# Fitting a nanobody to a thioredoxin domain

A surface that mixes aromatic and charged side chains poses a chemical problem: a binder must shield the nonpolar groups from water without burying charges that have no partner. The target here, a thioredoxin domain-containing protein from Metakinetoplastina, presents such a surface across its helices and adjoining loops.

Target sequence: MSGLKRFFPYTTSFLKGSATDITLPTLAGKTFFFYFSASWCPPCRGFTPQLVEFYQAHAEAKNFEVMLISWDESAEDFREYYAKMPWLALPFEDRKGMEFLKTGFKVESIPTLIGVNADTGKIITTGARSSVVKDPEGKGFPWPDAPEKL

Starting nanobody: EVQLVESGGGLVQPGGSLRLSCAASGFTFSDYIMGWFRQAPGQEREFVALISWTSDFTDYSDSAKGRFTISRDNAKNTVYLQMNSLKPEDTGVYFCAALKPYIEDGWFIPETYWGQGTQVTVSS

Co-folded model of the target and the binder:
Amino acid sequence: MSGLKRFFPYTTSFLKGSATDITLPTLAGKTFFFYFSASWCPPCRGFTPQLVEFYQAHAEAKNFEVMLISWDESAEDFREYYAKMPWLALPFEDRKGMEFLKTGFKVESIPTLIGVNADTGKIITTGARSSVVKDPEGKGFPWPDAPEKL
Amino acid sequence: EVQLVESGGGLVQPGGSLRLSCAASGFTFSDYIMGWFRQAPGQEREFVALISWTSDFTDYSDSAKGRFTISRDNAKNTVYLQMNSLKPEDTGVYFCAALKPYIEDGWFIPETYWGQGTQVTVSS
């Protein structure tokens, strides 16, 4: 049983690039990151390339995955923005899933990067956005921290 | 004690309309995402509509989009589903849901409360 199910009670498949059939069991054993972001957000546009570099350098060796949780307001904006990313995404049409996660994590600003254990669902870090910037070699990965107020 | 009480169901002809209501008590209504789900006999409960606590975000299933409208009145602690252009395949028990996922001790808790349901039957 995937510990990620608690985050996705209503969604059964996810995107990765052009693939539309990614499912939660494929994420077993991983550190999993929720990336709350939007194309209209200037800090997000600055951070996304840094996260892409970190992902490309470390995702395989450190066994982690990222999922975009988009706050974009149109499918077209989502598609153009997501095209720059190599990781998973919550389907844009799944607006109920986005709202559920935003509410549960109390995400009030973006970019926000939250890491969890995919097998247990335990939250590891709520400060991964700054950790990626400050620790580009991932020496402290997965950066366990005291939960920040979200 | 949390209570969600649905009303407004009934028998209606194809093409007709119904307005469902769900009265909530026992919690701070304005803190909760509200939704409607339905279950036809022999089938799994399925999503119909969802509305955020400030009403600035709504979502609908493909079958409801363009025909159903969810709304809420935080002063009356009530969520509504206006159902237009009803079809026989809309027949089922409609459940109100209140959702407040939260974090406790480093765990994401997907808190959800359910009403008892109201029957909607679309038949000629």
């Amino acid at each position: 049983m995937s510990g990620l199910k608690r985050f996705f009670p209503y969604t059964t498949s996810f995107l990765k690039g052009s693939a539309t059939d990614i499912t939660l069991p494929t994420l077993a054993g991983k550190t999993f990151f929720f990336y709350f972001s939007a194309s209209w957000c200037p800090p997000c546009r600055g951070f996304t390339p840094q996260l892409v570099e970190f992902y490309q350098a470390h995702a395989e060796a450190k066994n982690f995955e990222v999922m975009l949780i988009s706050w974009d307001e149109s499918a077209e904006d989502f598609r153009e923005y997501y095209a720059k990313m190599p990781w998973l995404a919550l389907p844009f049409e799944d607006r109920k899933g986005m709202e559920f996660l935003k509410t549960g994590f109390k995400v009030e600003s973006i970019p926000t990067l939250i890491g969890v254990n995919a097998d247990t669902g335990k939250i590891i870090t709520t400060g991964a956005r700054s950790s990626v910037v400050k620790d580009p070699e991932g020496k402290g990965f997965p950066w366990p921290d005291a939960p920040e107020k979200l | 004690e949390v209570q969600l009480v649905e009303s407004g169901g009934g028998l209606v002809q194809p093409g007709g309309s119904l307005r469902l209501s769900c009265a909530a008590s026992g919690f701070t209504f304005s803190d909760y995402i509200m939704g409607w789900f339905r279950q036809a006999p022999g089938q799994e409960r399925e999503f119909v509509a969802l509305i955020s606590w400030t009403s600035d975000f709504t979502d609908y299933s493909d079958s409801a989009k363009g025909r159903f409208t969810i709304s809420r009145d935080n002063a009356k602690n009530t969520v509504y589903l206006q159902m237009n252009s009803l079809k026989p395949e809309d027949t089922g028990v409609y459940f109100c849901a209140a959702l407040k996922p939260y974090i406790e001790d480093g765990w994401f808790i997907p808190e959800t409360y359910w009403g008892q349901g109201t029957q909607v039957t679309v038949s000629s």

Residues are numbered sequentially along each chain, not by an antibody scheme. All structures and effects on binding described here come from computation rather than measurement. Each design modifies the template, the best sequence so far, which is initially the starting nanobody.

## CDR3 and the target helix

The first design makes the substitution P101D in CDR3, where Pro101 rests against target Phe100, Thr103 and Gly104. It is predicted to bind far worse. No reliable binding geometry emerges, but a carboxylate would probably be costly to bury beside a phenyl ring.

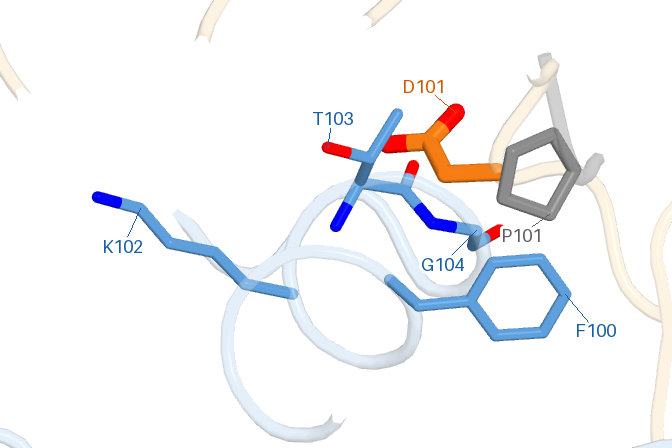
P101D is overlaid on the template's pose, with the old side chain gray, the new one orange, and target Phe100, Thr103 and Gly104 blue. The close-ups each come from a single predicted structure, whose polar contacts are dashed; some don't hold up in repeat predictions, and the text doesn't count them.

D59Q/P110W alters two loops. In CDR2, Asp59 hydrogen-bonds to the backbone of target Arg95 and Lys96; in CDR3, Pro110 touches target Arg6 and Phe100. The modelled interaction gets much weaker, and the nanobody cannot be placed with confidence. Disrupted hydrogen bonds, the bulk of tryptophan or both could be responsible.

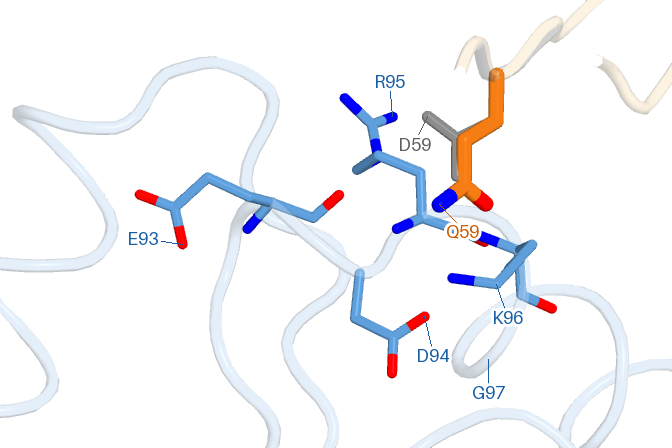
D59Q is overlaid on the template's pose near target Arg95 and Lys96.

P101T puts a small, uncharged residue in place of the proline facing target Phe100, Thr103 and Gly104. This design is expected to be a far weaker binder, and its placement is uncertain. Charge alone therefore seems not to explain this position's sensitivity; proline's shape or its restraint of the backbone may matter.

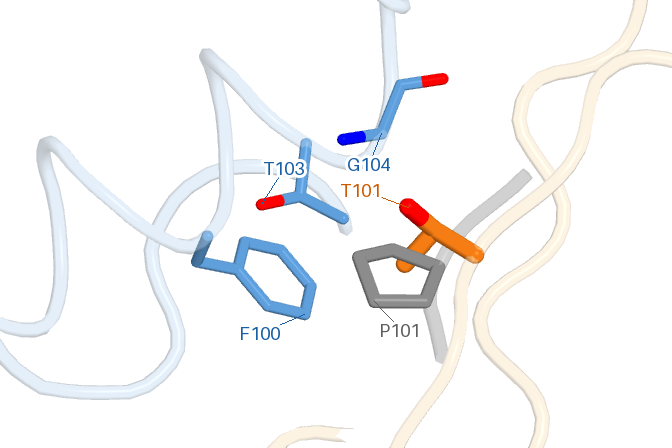
P101T is shown with target Phe100, Thr103 and Gly104.

## The target loop and the flanks of the helix

G106N adds a side chain to binder Gly106, whose backbone hydrogen-bonds to that of target Ile123. The substitution is expected to help, and this design becomes the template. Asn106 keeps the hydrogen bond and also lies against target Lys122, plausibly enlarging the interface without disturbing the backbone pairing.

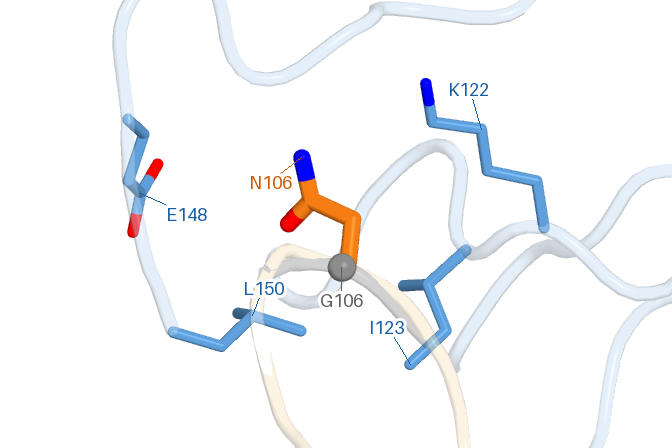
G106N is shown with target Lys122, Ile123, Glu148 and Leu150.

F57I/P101G replaces CDR2's Phe57, which contacts target Arg95 and Glu99, along with the proline over target Phe100, Thr103 and Gly104. The pair is predicted to bind worse. Ile57 keeps its neighbours and gains a backbone hydrogen bond to target Lys96, but Gly101 only grazes the helix, and binder Asp59 loses its own bond to Lys96. Removing the proline ring is a likely cost, although the substitutions are not tested separately.

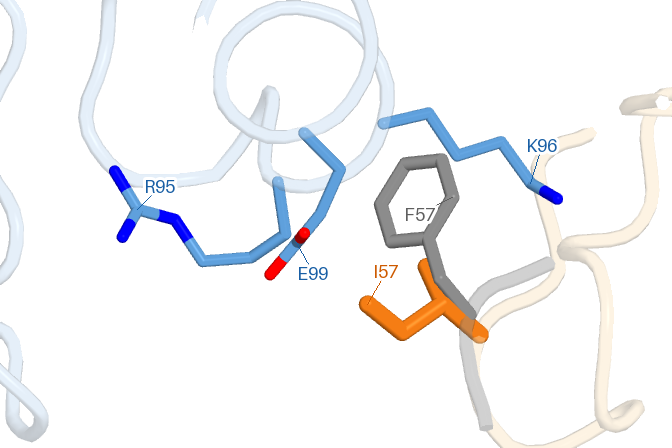
F57I is shown near target Arg95, Lys96 and Glu99, with the template overlaid on the new pose.

P101Y/F108Y changes the same proline and binder Phe108, which nestles among target Arg6, Phe7, Phe100, Gly104 and Phe105. Together they are expected to hurt greatly. No dependable complex is obtained; tyrosine may crowd position 101 or bring an unpaired hydroxyl into the aromatic cluster.

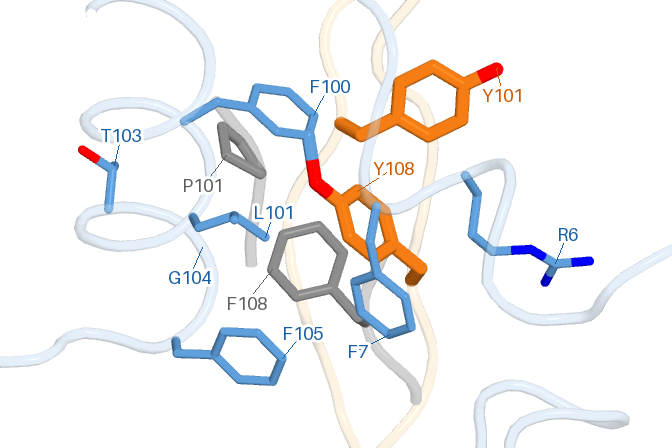
P101Y/F108Y is shown with target Arg6, Phe7, Phe100 and Phe105.

I103V shortens a CDR3 side chain that touches target Phe105, Ile123 and Leu150. The modelled interaction gets weaker. Valine still reaches Phe105 and Ile123 but not Leu150, suggesting that isoleucine's extra carbon is worth more than the contacts gained elsewhere.

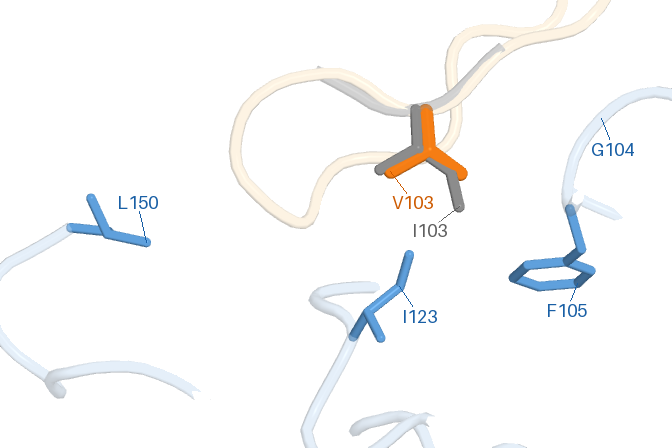
I103V is shown with target Phe105, Ile123 and Leu150.

## CDR3 around target Arg6 and Phe100

L99I/W107E/P110V changes three CDR3 residues. Leu99 touches target Phe100, Trp107 lies across target Arg6, Thr120, Gly121 and Lys122, and Pro110 meets target Arg6 and Phe100. The design is predicted to bind better, and all three substitutions enter the template. Glu107 gives up tryptophan's packing for a salt bridge to Arg6, while Ile99 and Val110 remain against Phe100. Charge pairing may explain the gain, but no single substitution can be credited.

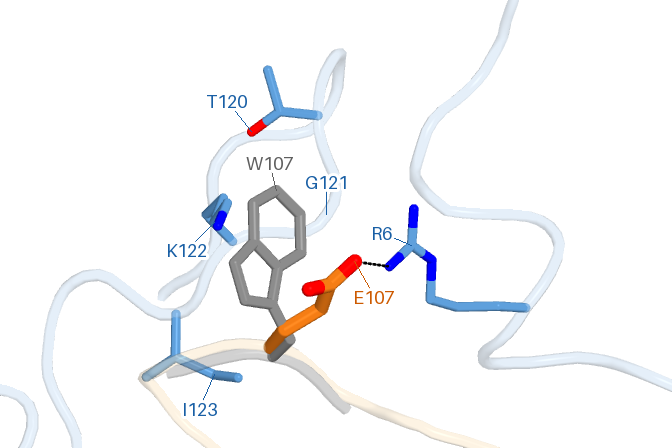
W107E is shown with target Arg6 and Thr120 through Ile123.

P101Y now appears alone, replacing the ring that contacts target Phe100, Thr103 and Gly104. A much weaker binder is expected. There is no trustworthy pose to inspect, but tyrosine here appears unfavorable even with binder Phe108 intact, perhaps because it lacks proline's compact, rigid shape.

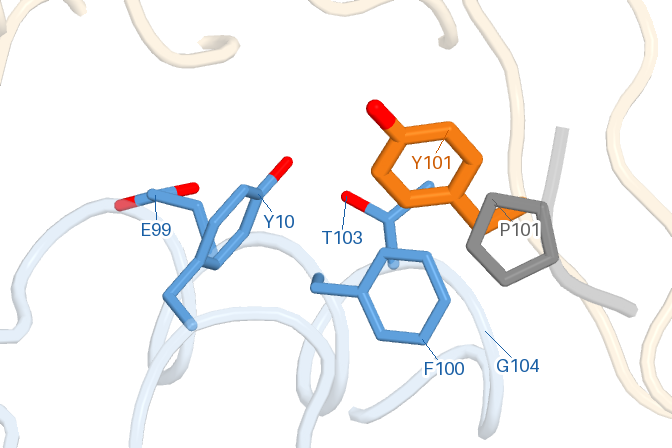
P101Y is shown with target Tyr10, Phe100, Thr103 and Gly104.

## The three CDRs along the helix

In I33V/Y102F/D105N, CDR1's Ile33 starts against target Thr103, while CDR3's Tyr102 and Asp105 merely brush target Gly104 and Lys122, respectively. The modelled interaction gets far weaker. Val33 has no lasting contact, and Phe102 and Asn105 stay marginal. Binder Ile99 leaves target Phe100, and binder Asp59 trades its hydrogen bond to the target Lys96 backbone for a salt bridge. These conservative changes may together shift how the nanobody sits.

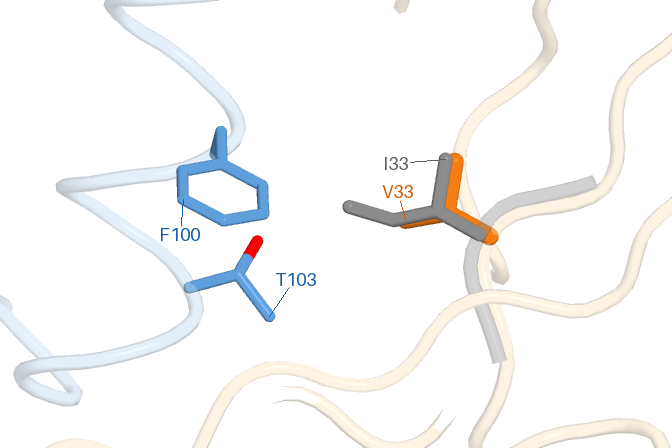
I33V is shown with target Phe100 and Thr103.

S52H/F57W enlarges two CDR2 residues: Ser52, beside target Glu99, and Phe57, against target Arg95, Lys96 and Glu99. This design is predicted to bind much worse. His52 hydrogen-bonds to target Tyr10 and touches Lys96 instead of Glu99, while Trp57 keeps the same neighbours. Binder Ile99 loses target Phe100, so the added bulk may displace packing elsewhere.

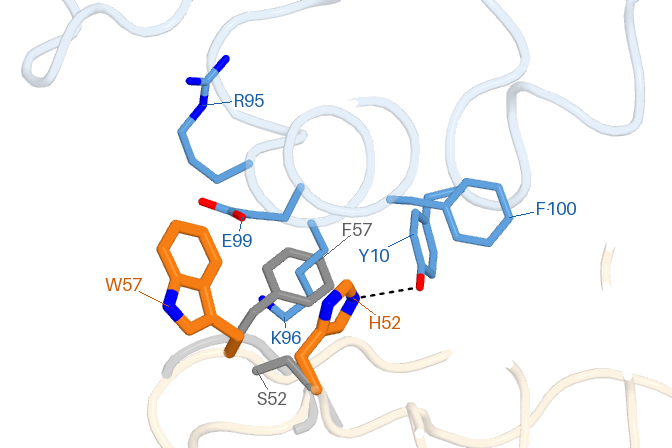
S52H/F57W is shown near target Tyr10, Arg95, Lys96 and Glu99, with the template overlaid on the new pose.

Y102N removes a CDR3 ring that only skims target Gly104. It is expected to hurt severely. Asn102 gains a hydrogen bond to target Lys106, yet binder Leu50, Ser52 and Asp59 lose interactions with target Lys96 or Glu99. Tyrosine's direct contacts do not explain the result; it may support the loop's conformation.

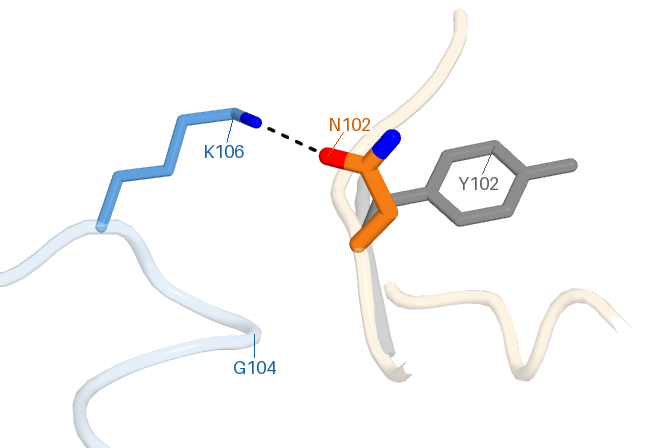
Y102N is shown with target Gly104 and Lys106.

S52N/T58I changes the serine beside target Glu99 and binder Thr58, which has no persistent target contact. The design is expected to be a stronger binder and becomes the template. Asn52 hydrogen-bonds to Glu99, whereas Ile58 stays out of steady contact. A compact amide may suit this carboxylate better than serine or histidine, though an indirect contribution from Ile58 remains possible.

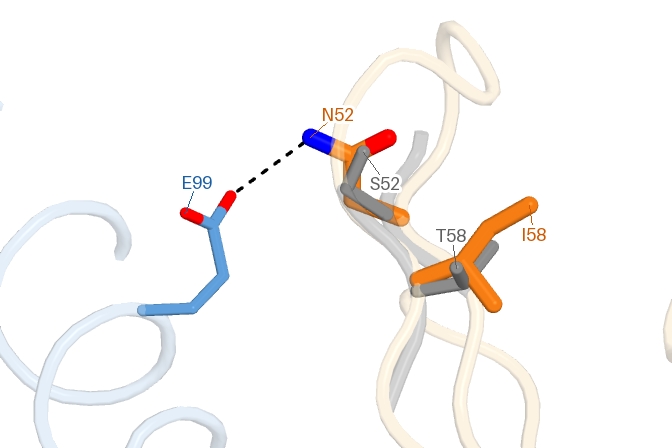
S52N/T58I is shown with target Glu99.

F57H/F108D replaces two binder phenylalanines: Phe57, lying along target Arg95, Lys96 and Glu99, and Phe108, surrounded by target Arg6, Phe7, Phe100, Gly104 and Phe105. The design is predicted to bind far worse, and its position on the target is uncertain. Burying aspartate among three aromatic rings is probably costly, although His57 may also contribute.

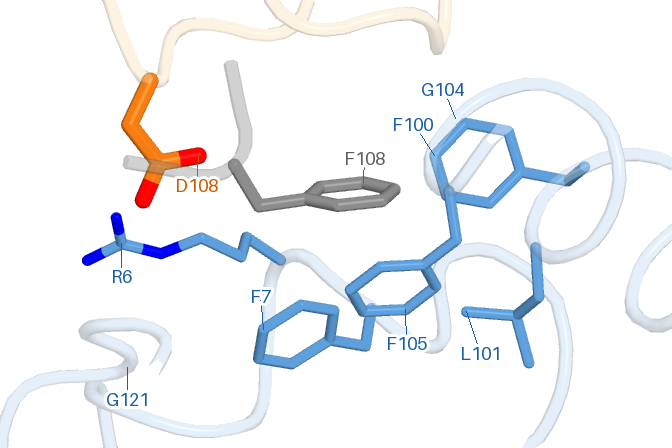
F108D is overlaid on the template's pose near target Arg6, Phe7, Phe100 and Phe105.

W53S removes a large CDR2 ring that leans on target Thr103. The modelled interaction gets stronger, and the substitution is kept. Ser53 makes no stable contact with the target, so direct contacts do not account for the improvement.

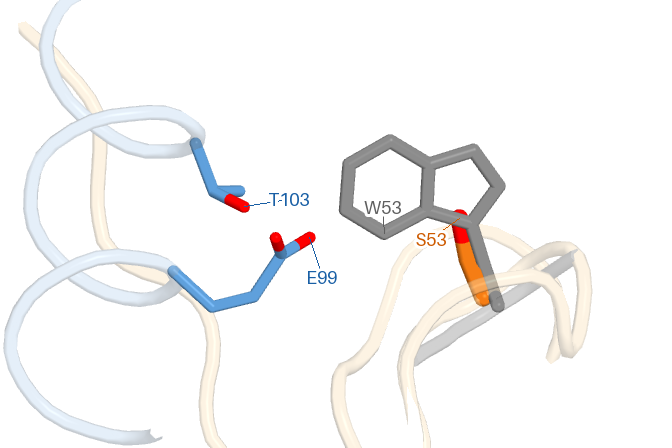
W53S is shown with target Glu99 and Thr103.

## The whole interface

The best design carries S52N/W53S/T58I/L99I/G106N/W107E/P110V. It is predicted to bind far better than the starting nanobody, and its interface is modelled with confidence.

Final nanobody: EVQLVESGGGLVQPGGSLRLSCAASGFTFSDYIMGWFRQAPGQEREFVALINSTSDFIDYSDSAKGRFTISRDNAKNTVYLQMNSLKPEDTGVYFCAAIKPYIEDNEFIVETYWGQGTQVTVSS

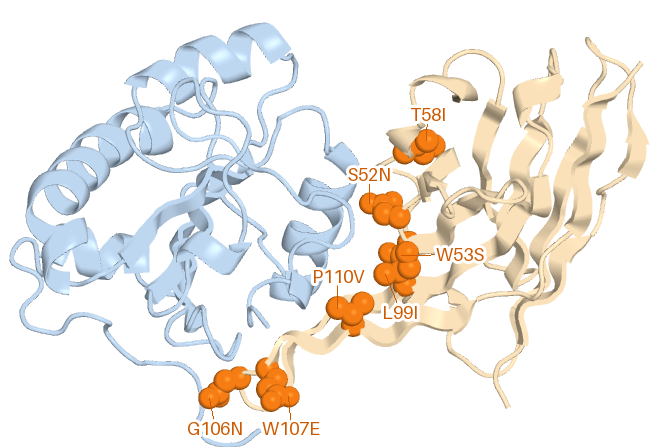
The final complex is shown with the target pale blue, the nanobody pale orange and the substituted side chains as orange spheres.

The predictions favor a nonpolar CDR3 core: Phe108 among target Phe7, Phe100 and Phe105, Pro101 against the helix, Ile103 beside target Phe105 and Ile123, and aliphatic residues at 99 and 110 on target Phe100. Around this core, the favored designs supply polar partners. Binder Asn52 pairs with target Glu99, Asp59 with the backbone of target Lys96, and Asn106 with the backbone of target Ile123 and Pro147. They also keep binder Ile33, Phe57 and Tyr102, and prefer serine to tryptophan at 53. Glu107 is retained, although its salt bridge to target Arg6 is not among the final contacts.

The predictions argue against replacing binder Pro101, making position 108 polar, shortening Ile103 or enlarging positions 52 and 57 together. A new hydrogen bond is not expected to help if it comes at the expense of packing elsewhere.